# Mutating a nanobody against a metallo-beta-lactamase domain protein

A binder at this site must cover exposed hydrophobic side chains while compensating the charged and polar groups among them for the water they lose. The target is a metallo-beta-lactamase domain-containing protein from unclassified Acidobacteriota, possibly one domain of it, and the binder is a nanobody, numbered sequentially. All structures and outcomes are computed, and none is confirmed by experiment.

Target sequence: MRLIPIPAAHTDGDTLIHFTRADAIMAGDFYRSTEYPNIDRNNGGSLKGMIDGLNAVIQLAGPATKIIPGHGDSADRTAVAAHRDMIVALRDKVAPLVRQGKTQEEVVAAKLTNEFDSKVTGATAMTGDRFVGQVYAELK

Starting nanobody: QVQLVESGGGLVQPRGSLRLSCAASGFTSSIYAMSWYRQAPGKEREMVSTIVFEIDRINYSDSVKGRFTISRDNAKNTVYLHMNSLKPEDTAVYYCNALALGEYPWGQGTQVTVSS

Backbone model:
């Protein structure tokens, strides 16, 4: 068992646990397999740290590794990679709007998460809009 | 200070070979894994290969399986990417990355160009 700290992910105290014998990874709250992600910026969380934590999971995992999220059902490496790709895509869609001087309200109103709703178990407008707002706050 | 330094990139013809090196220095704790990534112009950075040190797990992307081999030299904290049967599609900046205690550093990259 290895404890791997992930600075400033969901919060500033997140830890990944790698169970090398069981071939399992406990990812904690920087990975959810249900709803859109939540960055707890008030407790030191960041978009960069969340992406770094997801990348660490993907690097450590093999094709049969079980990944246990902070919320939702267990996943595999492919599901975590798709989740990370969605987060990166949303970041890349928000970034040019920030550079154009759009407000947070304008960016959230663009509903950038709509194209992902069919792939996010338990997707809601509330969690999607929350996450986009958190990405905006990171990038502004 | 933690550093990763890539070397061995260059211009090579199709079906040629290159060996990339990634030398790690300045680590005060164990390195858990080292990876090679690449980024072609206009594309996202993608994983090429990973070696997980404790369990000697090696992962390859499907696009490089059978052509590329990752290896390590524990005495020098160095990881190699042996690239054979190179194709124009392998043209990219190749980056080394390490997962260590509290650290997730990247190298500055080395250019690989495969053209006739």
């Amino acid at each position: 068992m290895r404890l791997i700290p992930i600075p400033a992910a969901h919060t500033d105290g997140d830890t990944l646990i790698h169970f090398t014998r069981a071939d399992a990874i406990m990812a904690g709250d920087f990975y959810r397999s249900t709803e859109y992600p939540n960055i707890d910026r008030n407790n030191g969380g960041s978009l960069k740290g969340m992406i770094d934590g997801l990348n660490a999971v993907i690097q450590l995992a093999g094709p049969a590794t079980k990944i246990i999220p902070g919320h939702g059902d267990s996943a595999d490496r492919t599901a975590v990679a798709a989740h990370r790709d969605m987060i990166v895509a949303l970041r890349d869609k928000v970034a040019p709007l920030v550079r154009q001087g759009k407000t947070q309200e304008e960016v959230v109103a663009a509903k950038l998460t709509n194209e992902f709703d069919s792939k996010v178990t338990g997707a809601t407008a509330m969690t999607g809009d929350r996450f986009v707002g958190q990405v905006y706050a990171e990038l502004k | 200070q933690v550093q990763l330094v890539e070397s061995g990139g260059g211009l090579v013809q199709p079906r040629g070979s290159l060996r990339l090196s990634c030398a790690a220095s300045g680590f005060t704790s164990s390195i858990y894994a080292m990876s090679w990534y690449r980024q072609a112009p206009g594309k996202e950075r993608e994983m090429v290969s990973t070696i997980v040190f404790e369990i000697d797990r090696i992962n390859y992307s499907d696009s490089v399986k059978g052509r590329f081999t990752i290896s390590r030299d524990n005495a020098k904290n160095t990881v190699y990417l042996h690239m054979n049967s190179l194709k124009p599609e392998d043209t990219a900046v190749y980056y080394c990355n390490a997962l260590a205690l509290g650290e997730y550093p990247w190298g500055q990259g080395t250019q690989v160009t495969v053209s006739s």

## 1. V52N and E54R

Predicted binding after V52N and E54R is far worse than that of the starting design. Originally, binder Val52 rests on target Leu60, and binder Glu54 forms a salt bridge with target Arg2. The mutant cannot be placed reliably. An amide against leucine or repulsion between arginines could be responsible.

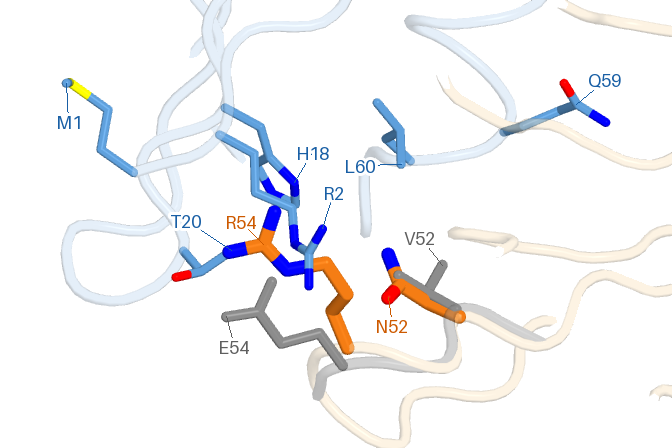
V52N and E54R laid onto the earlier pose near target Arg2 and Leu60, with old side chains gray, new ones orange and target residues blue. Only one of the repeated predictions is pictured each time, with dashes for its possible hydrogen bonds; the text follows the consensus of the predictions, so the two can differ.

## 2. Y104F

Checked in silico, Y104F looks like an upgrade and is kept. Binder Tyr104 only grazes target Asp52 and Ala56, whereas phenylalanine packs against both and against target Ile6. Without the hydroxyl, the ring is probably easier to bury. Binder Tyr37 also replaces Ser35 as a hydrogen-bond partner of target Gln59.

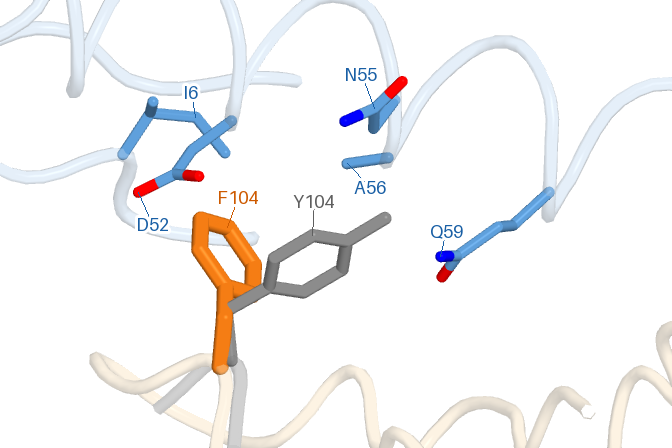
Y104F beside target Ile6, Asp52 and Ala56.

## 3. F53I and L101A

Modeling suggests that with F53I and L101A the binder gains affinity, and both are carried forward. Neither residue at binder position 53 makes steady contact. Alanine gives up most of Leu101's packing on target Pro5, but binder Gly102 gains a backbone hydrogen bond to that proline, and binder Phe104 reaches target Asn55 and Gln59. A smaller side chain may let CDR3 approach more closely, although neither mutation is tested alone.

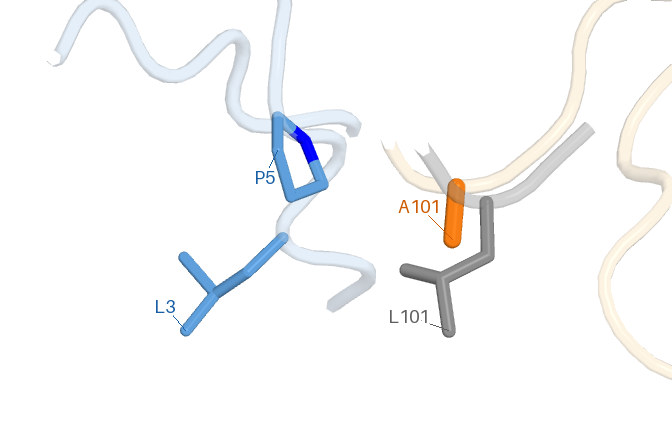
L101A beside target Leu3 and Pro5.

## 4. I55S and F104N

Together, I55S and F104N greatly impair predicted binding. Binder Ser55 still contacts target Thr20, but Asn104 trades the ring's packing along the target helix for a hydrogen bond to Gln59. Binder Tyr32 and Tyr37 also lose hydrogen bonds. Reduced nonpolar burial is a plausible cause, though either mutation may contribute.

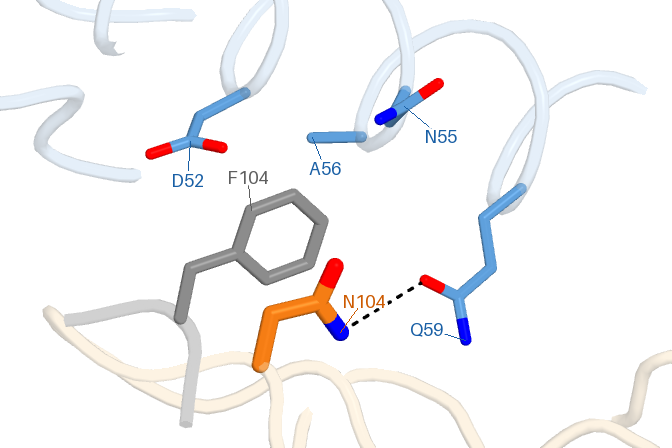
F104N beside target Asp52, Asn55, Ala56 and Gln59.

## 5. Y32R

Within the binder, Y32R sharply decreases predicted affinity. Tyr32 lies against target Arg2 and Ile4 and hydrogen-bonds to the backbone of target Leu3. The mutant has no dependable pose, perhaps because it brings a positive charge next to target Arg2.

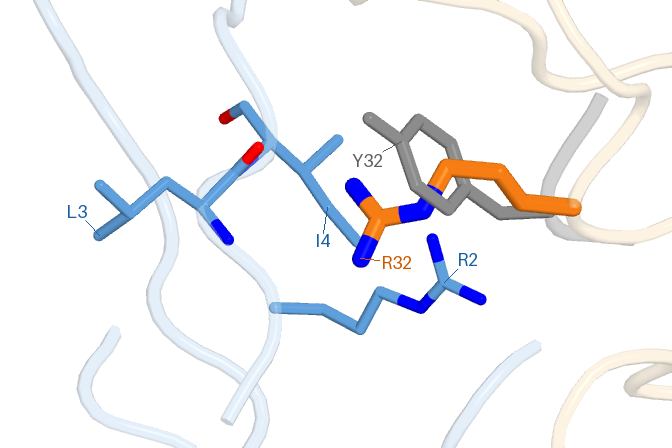
Y32R laid onto the earlier pose near target Arg2, Leu3 and Ile4.

## 6. S35L and R57D

The computed result for S35L with R57D is a large loss. In the best design so far, binder Ser35 again bonds to target Gln59, while binder Arg57 pairs with target Asp23 and bonds to target Thr65 and the Leu60 backbone. The mutant docks differently, with Leu35 on target Met26 and Ile68, and Asp57 brushing target Ile17. Charge reversal opposite Asp23 or crowding near Gln59 could disfavor the original pose.

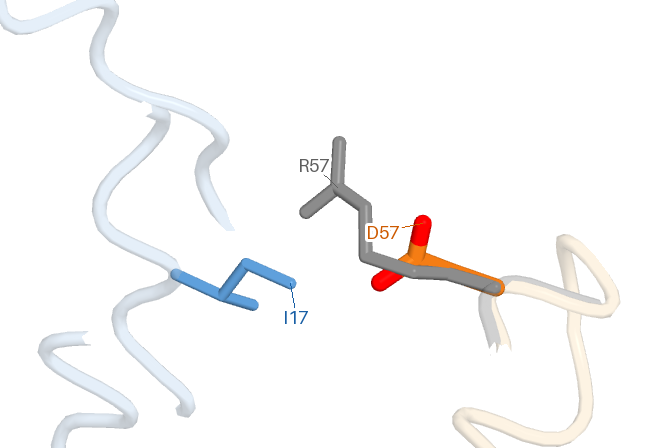
R57D near target Ile17, with the old binder laid onto the new pose.

## 7. F104Y

Predicted binding after F104Y is worse than that of the best design so far. The restored tyrosine retains packing on target Asp52, Asn55, Ala56 and Gln59, and adds a hydrogen bond to Gln59. The contacts alone do not explain the loss, but the bond may not repay the cost of dehydrating the hydroxyl.

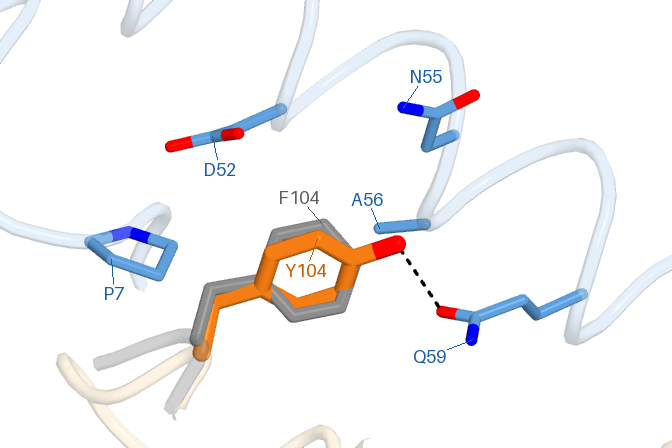
F104Y beside target Asp52, Asn55, Ala56 and Gln59.

## 8. A33I and L99P

Checked in silico, A33I with L99P looks like a severe downgrade. Binder Leu99 sits among target Ile4, Ala56 and Leu60, while binder Ala33 skims target Gln59 and Leu60. No reliable complex emerges for the mutant. Proline may remove packing and distort CDR3, and isoleucine may be too bulky.

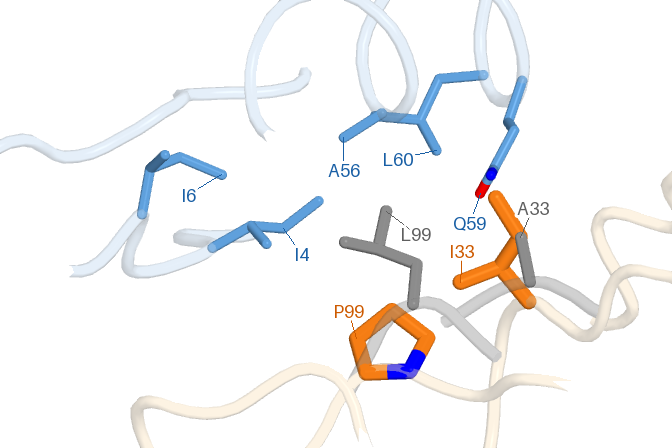
A33I and L99P near target Ile4, Ala56, Gln59 and Leu60.

## 9. N97G and E103Y

Modeling suggests that with N97G and E103Y the binder loses much affinity. Glycine removes the hydrogen bond from binder Asn97 to target Gln59, and binder Tyr37 and Asn59 lose their bonds to that residue too. Binder Glu103 lightly touches target Pro7, whereas tyrosine finds no stable partner. Disruption around Gln59 is a likely cause, though the mutations are not separated.

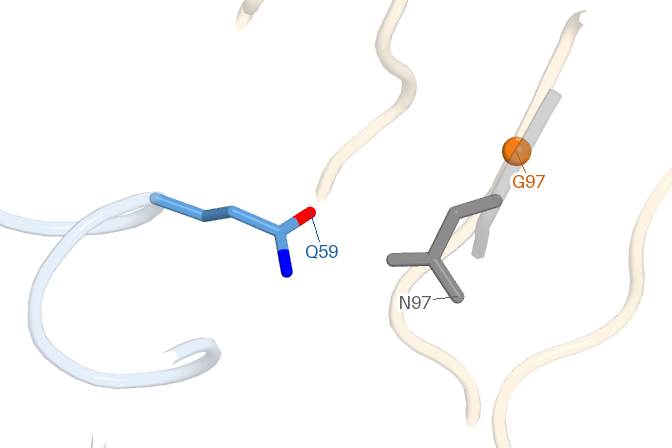
N97G beside target Gln59.

## 10. Y32L

Y32L strongly impairs modeled binding. Leucine still contacts target Arg2 and Ile4 but cannot bond to the Leu3 backbone. Elsewhere, binder Leu99 leaves target Ile4, binder Asn59 releases the backbone of target Gln59, and binder Phe104 exchanges target Asn55 for Ile6. The missing ring or the missing hydroxyl could underlie these shifts.

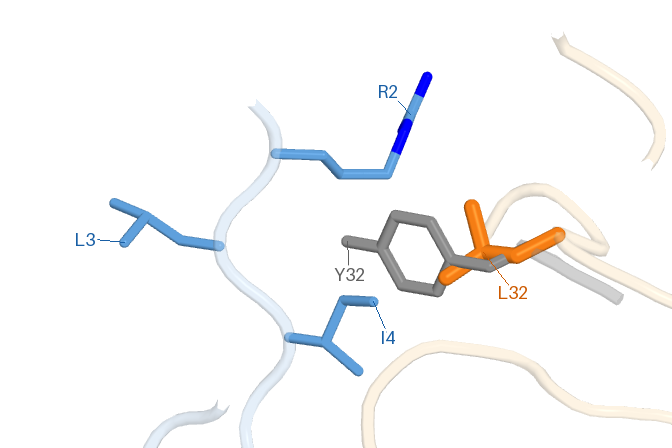
Y32L beside target Arg2, Leu3 and Ile4.

## 11. A33K and N97G

Within the binder, A33K and N97G greatly decrease expected affinity. Glycine again removes an amide that bonds to target Gln59, while lysine puts a long, charged chain where alanine just reaches target Gln59 and Leu60. The mutant's placement is uncertain, and either change could be the cause.

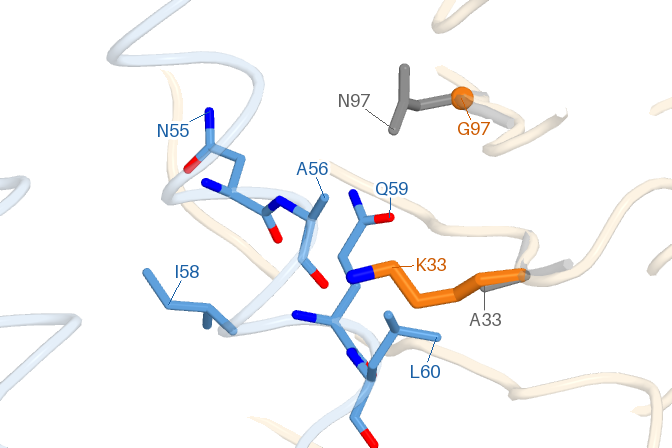
A33K and N97G laid onto the earlier pose near target Ala56, Gln59 and Leu60.

## 12. Y32F and E54D

The computed result for Y32F with E54D is a gain, and both are kept. Binder Phe32 stays on target Arg2 and Ile4 without the bond to Leu3. The shorter Asp54 loses the salt bridge and only grazes target Arg2. These contacts do not explain the improvement, but they suggest that Y32L suffers mainly from losing the ring.

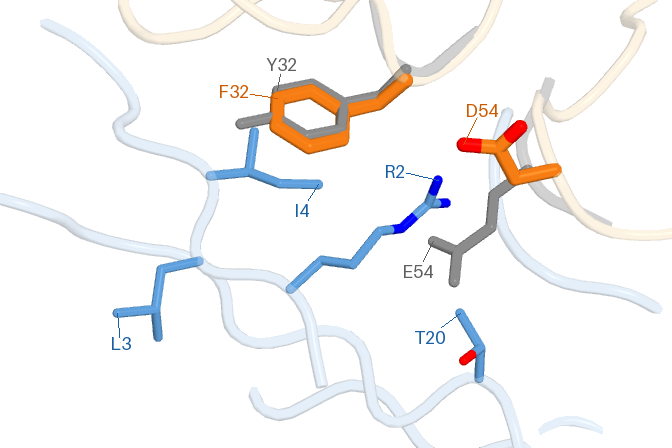
Y32F and E54D beside target Arg2, Leu3, Ile4 and Thr20.

## 13. R57K and E103Q

Predicted binding after R57K and E103Q is far worse than that of the best design so far. Lysine keeps the charge but loses arginine's salt bridge to target Asp23 and bond to the Leu60 backbone. Binder position 103 remains marginal at target Pro7, and binder Asn59 gains a bond to target Arg77. Arginine's reach and branched donor group probably matter, although E103Q may contribute.

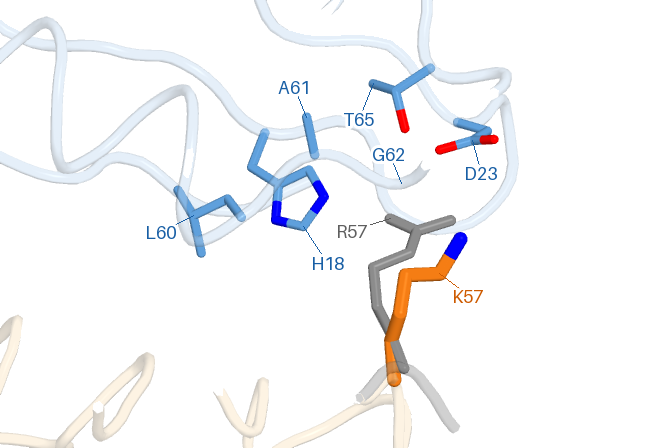
R57K beside target Asp23, Leu60 and Gly62.

## 14. N59E and A100R

Checked in silico, N59E with A100R looks like a major downgrade. Binder position 59 exchanges hydrogen bonds to the backbone of target Gln59 and Ala61 for a salt bridge with target Arg77. Binder Arg100 loses alanine's faint contact with target Pro5, and binder Leu99 leaves target Ile4. Glutamate's inability to donate hydrogen bonds may explain part of the loss.

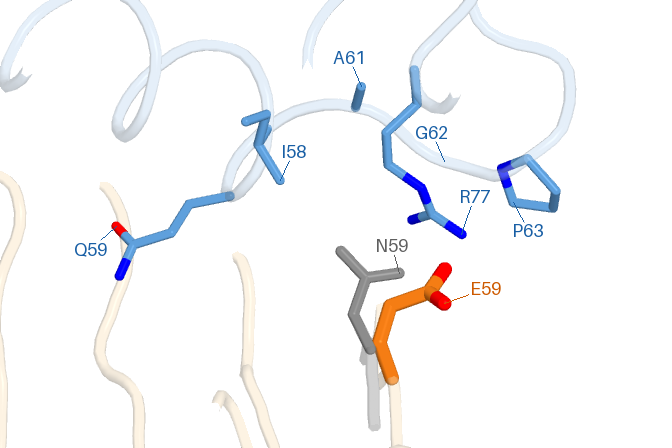
N59E beside target Gln59, Ala61 and Arg77.

## 15. G102S and F104L

Modeling suggests that with G102S and F104L the binder's affinity falls steeply. Serine loses glycine's backbone bond to target Pro5, and leucine keeps target Asp52 but not Ala56. Altered loop geometry and poorer coverage of the helix could both contribute.

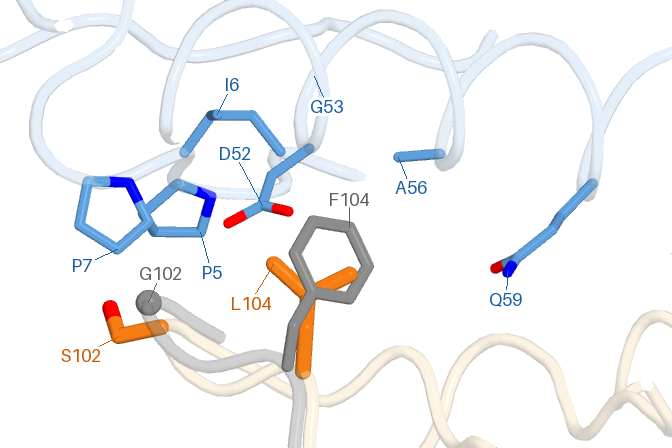
G102S and F104L beside target Pro5, Pro7, Asp52 and Ala56.

## 16. F32I

F32I impairs predicted binding. Isoleucine still meets target Arg2 and Ile4, but binder Leu99 loses target Ile4, as it does with Y32L. A flat ring appears to support the neighboring packing better than a branched aliphatic chain.

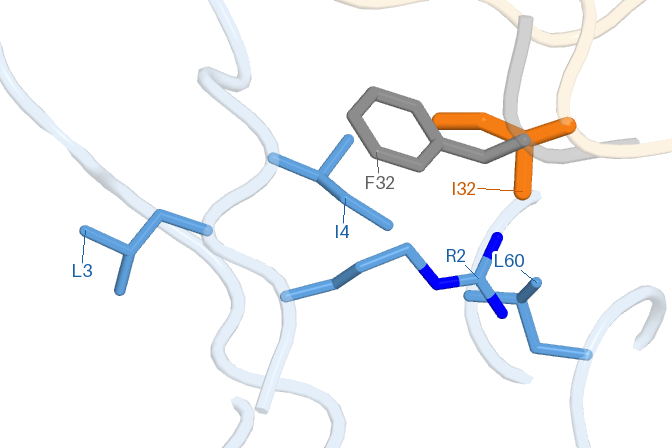
F32I beside target Arg2, Ile4 and Leu60.

## 17. G102M

Within the binder, G102M decreases computed affinity. Methionine preserves the backbone bond to target Pro5 and adds packing on target Pro5 and Pro7, so the contacts leave the loss unexplained. Glycine may permit a loop conformation that other residues strain.

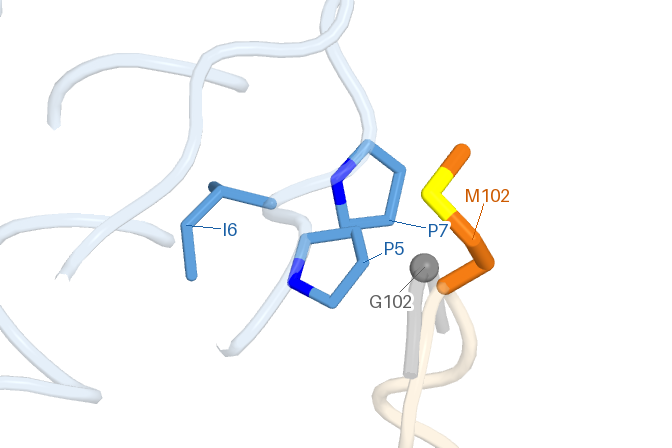
G102M beside target Pro5, Ile6 and Pro7.

## What the target favors

Mutant 12 is the best design overall. It carries Y32F, F53I, E54D, L101A and Y104F, has a confidently modeled interface, and is predicted to bind far better than the starting design.

Final nanobody: QVQLVESGGGLVQPRGSLRLSCAASGFTSSIFAMSWYRQAPGKEREMVSTIVIDIDRINYSDSVKGRFTISRDNAKNTVYLHMNSLKPEDTAVYYCNALAAGEFPWGQGTQVTVSS

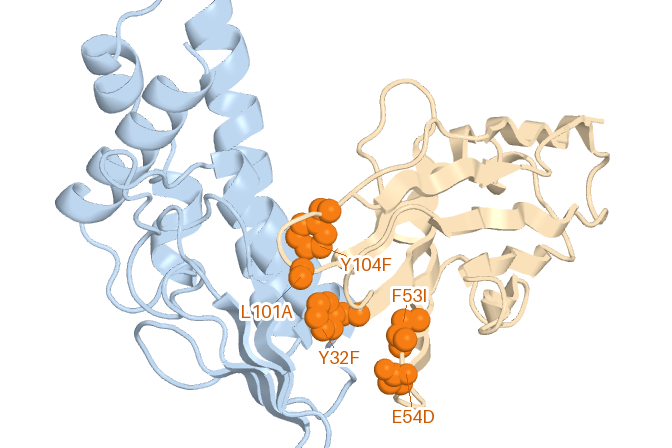
The final complex, with the target pale blue, the binder pale orange and side chains that differ from the start as orange spheres.

The predictions favor an aromatic ring at binder position 32 against target Arg2 and Ile4, and phenylalanine at 104 against target Asp52 and Ala56. Binder Val52 and Leu99 supply aliphatic cover for target Leu60. Glycine is preferred at binder position 102, where the backbone bonds to target Pro5, possibly helped by a small neighbor at 101.

The favored designs also retain binder Tyr37 and Asn97 at target Gln59, binder Asn59 along the adjacent target backbone, and binder Arg57 opposite target Asp23. Support for these polar positions comes from modeled contacts and paired mutations, so their individual weights are uncertain.

The predictions argue against arginine near target Arg2 and aliphatic replacements for the rings, and more tentatively against bulk at binder positions 33 and 35 or proline at 99. An added hydrogen bond, salt bridge or packing contact does not by itself improve predicted binding at this site.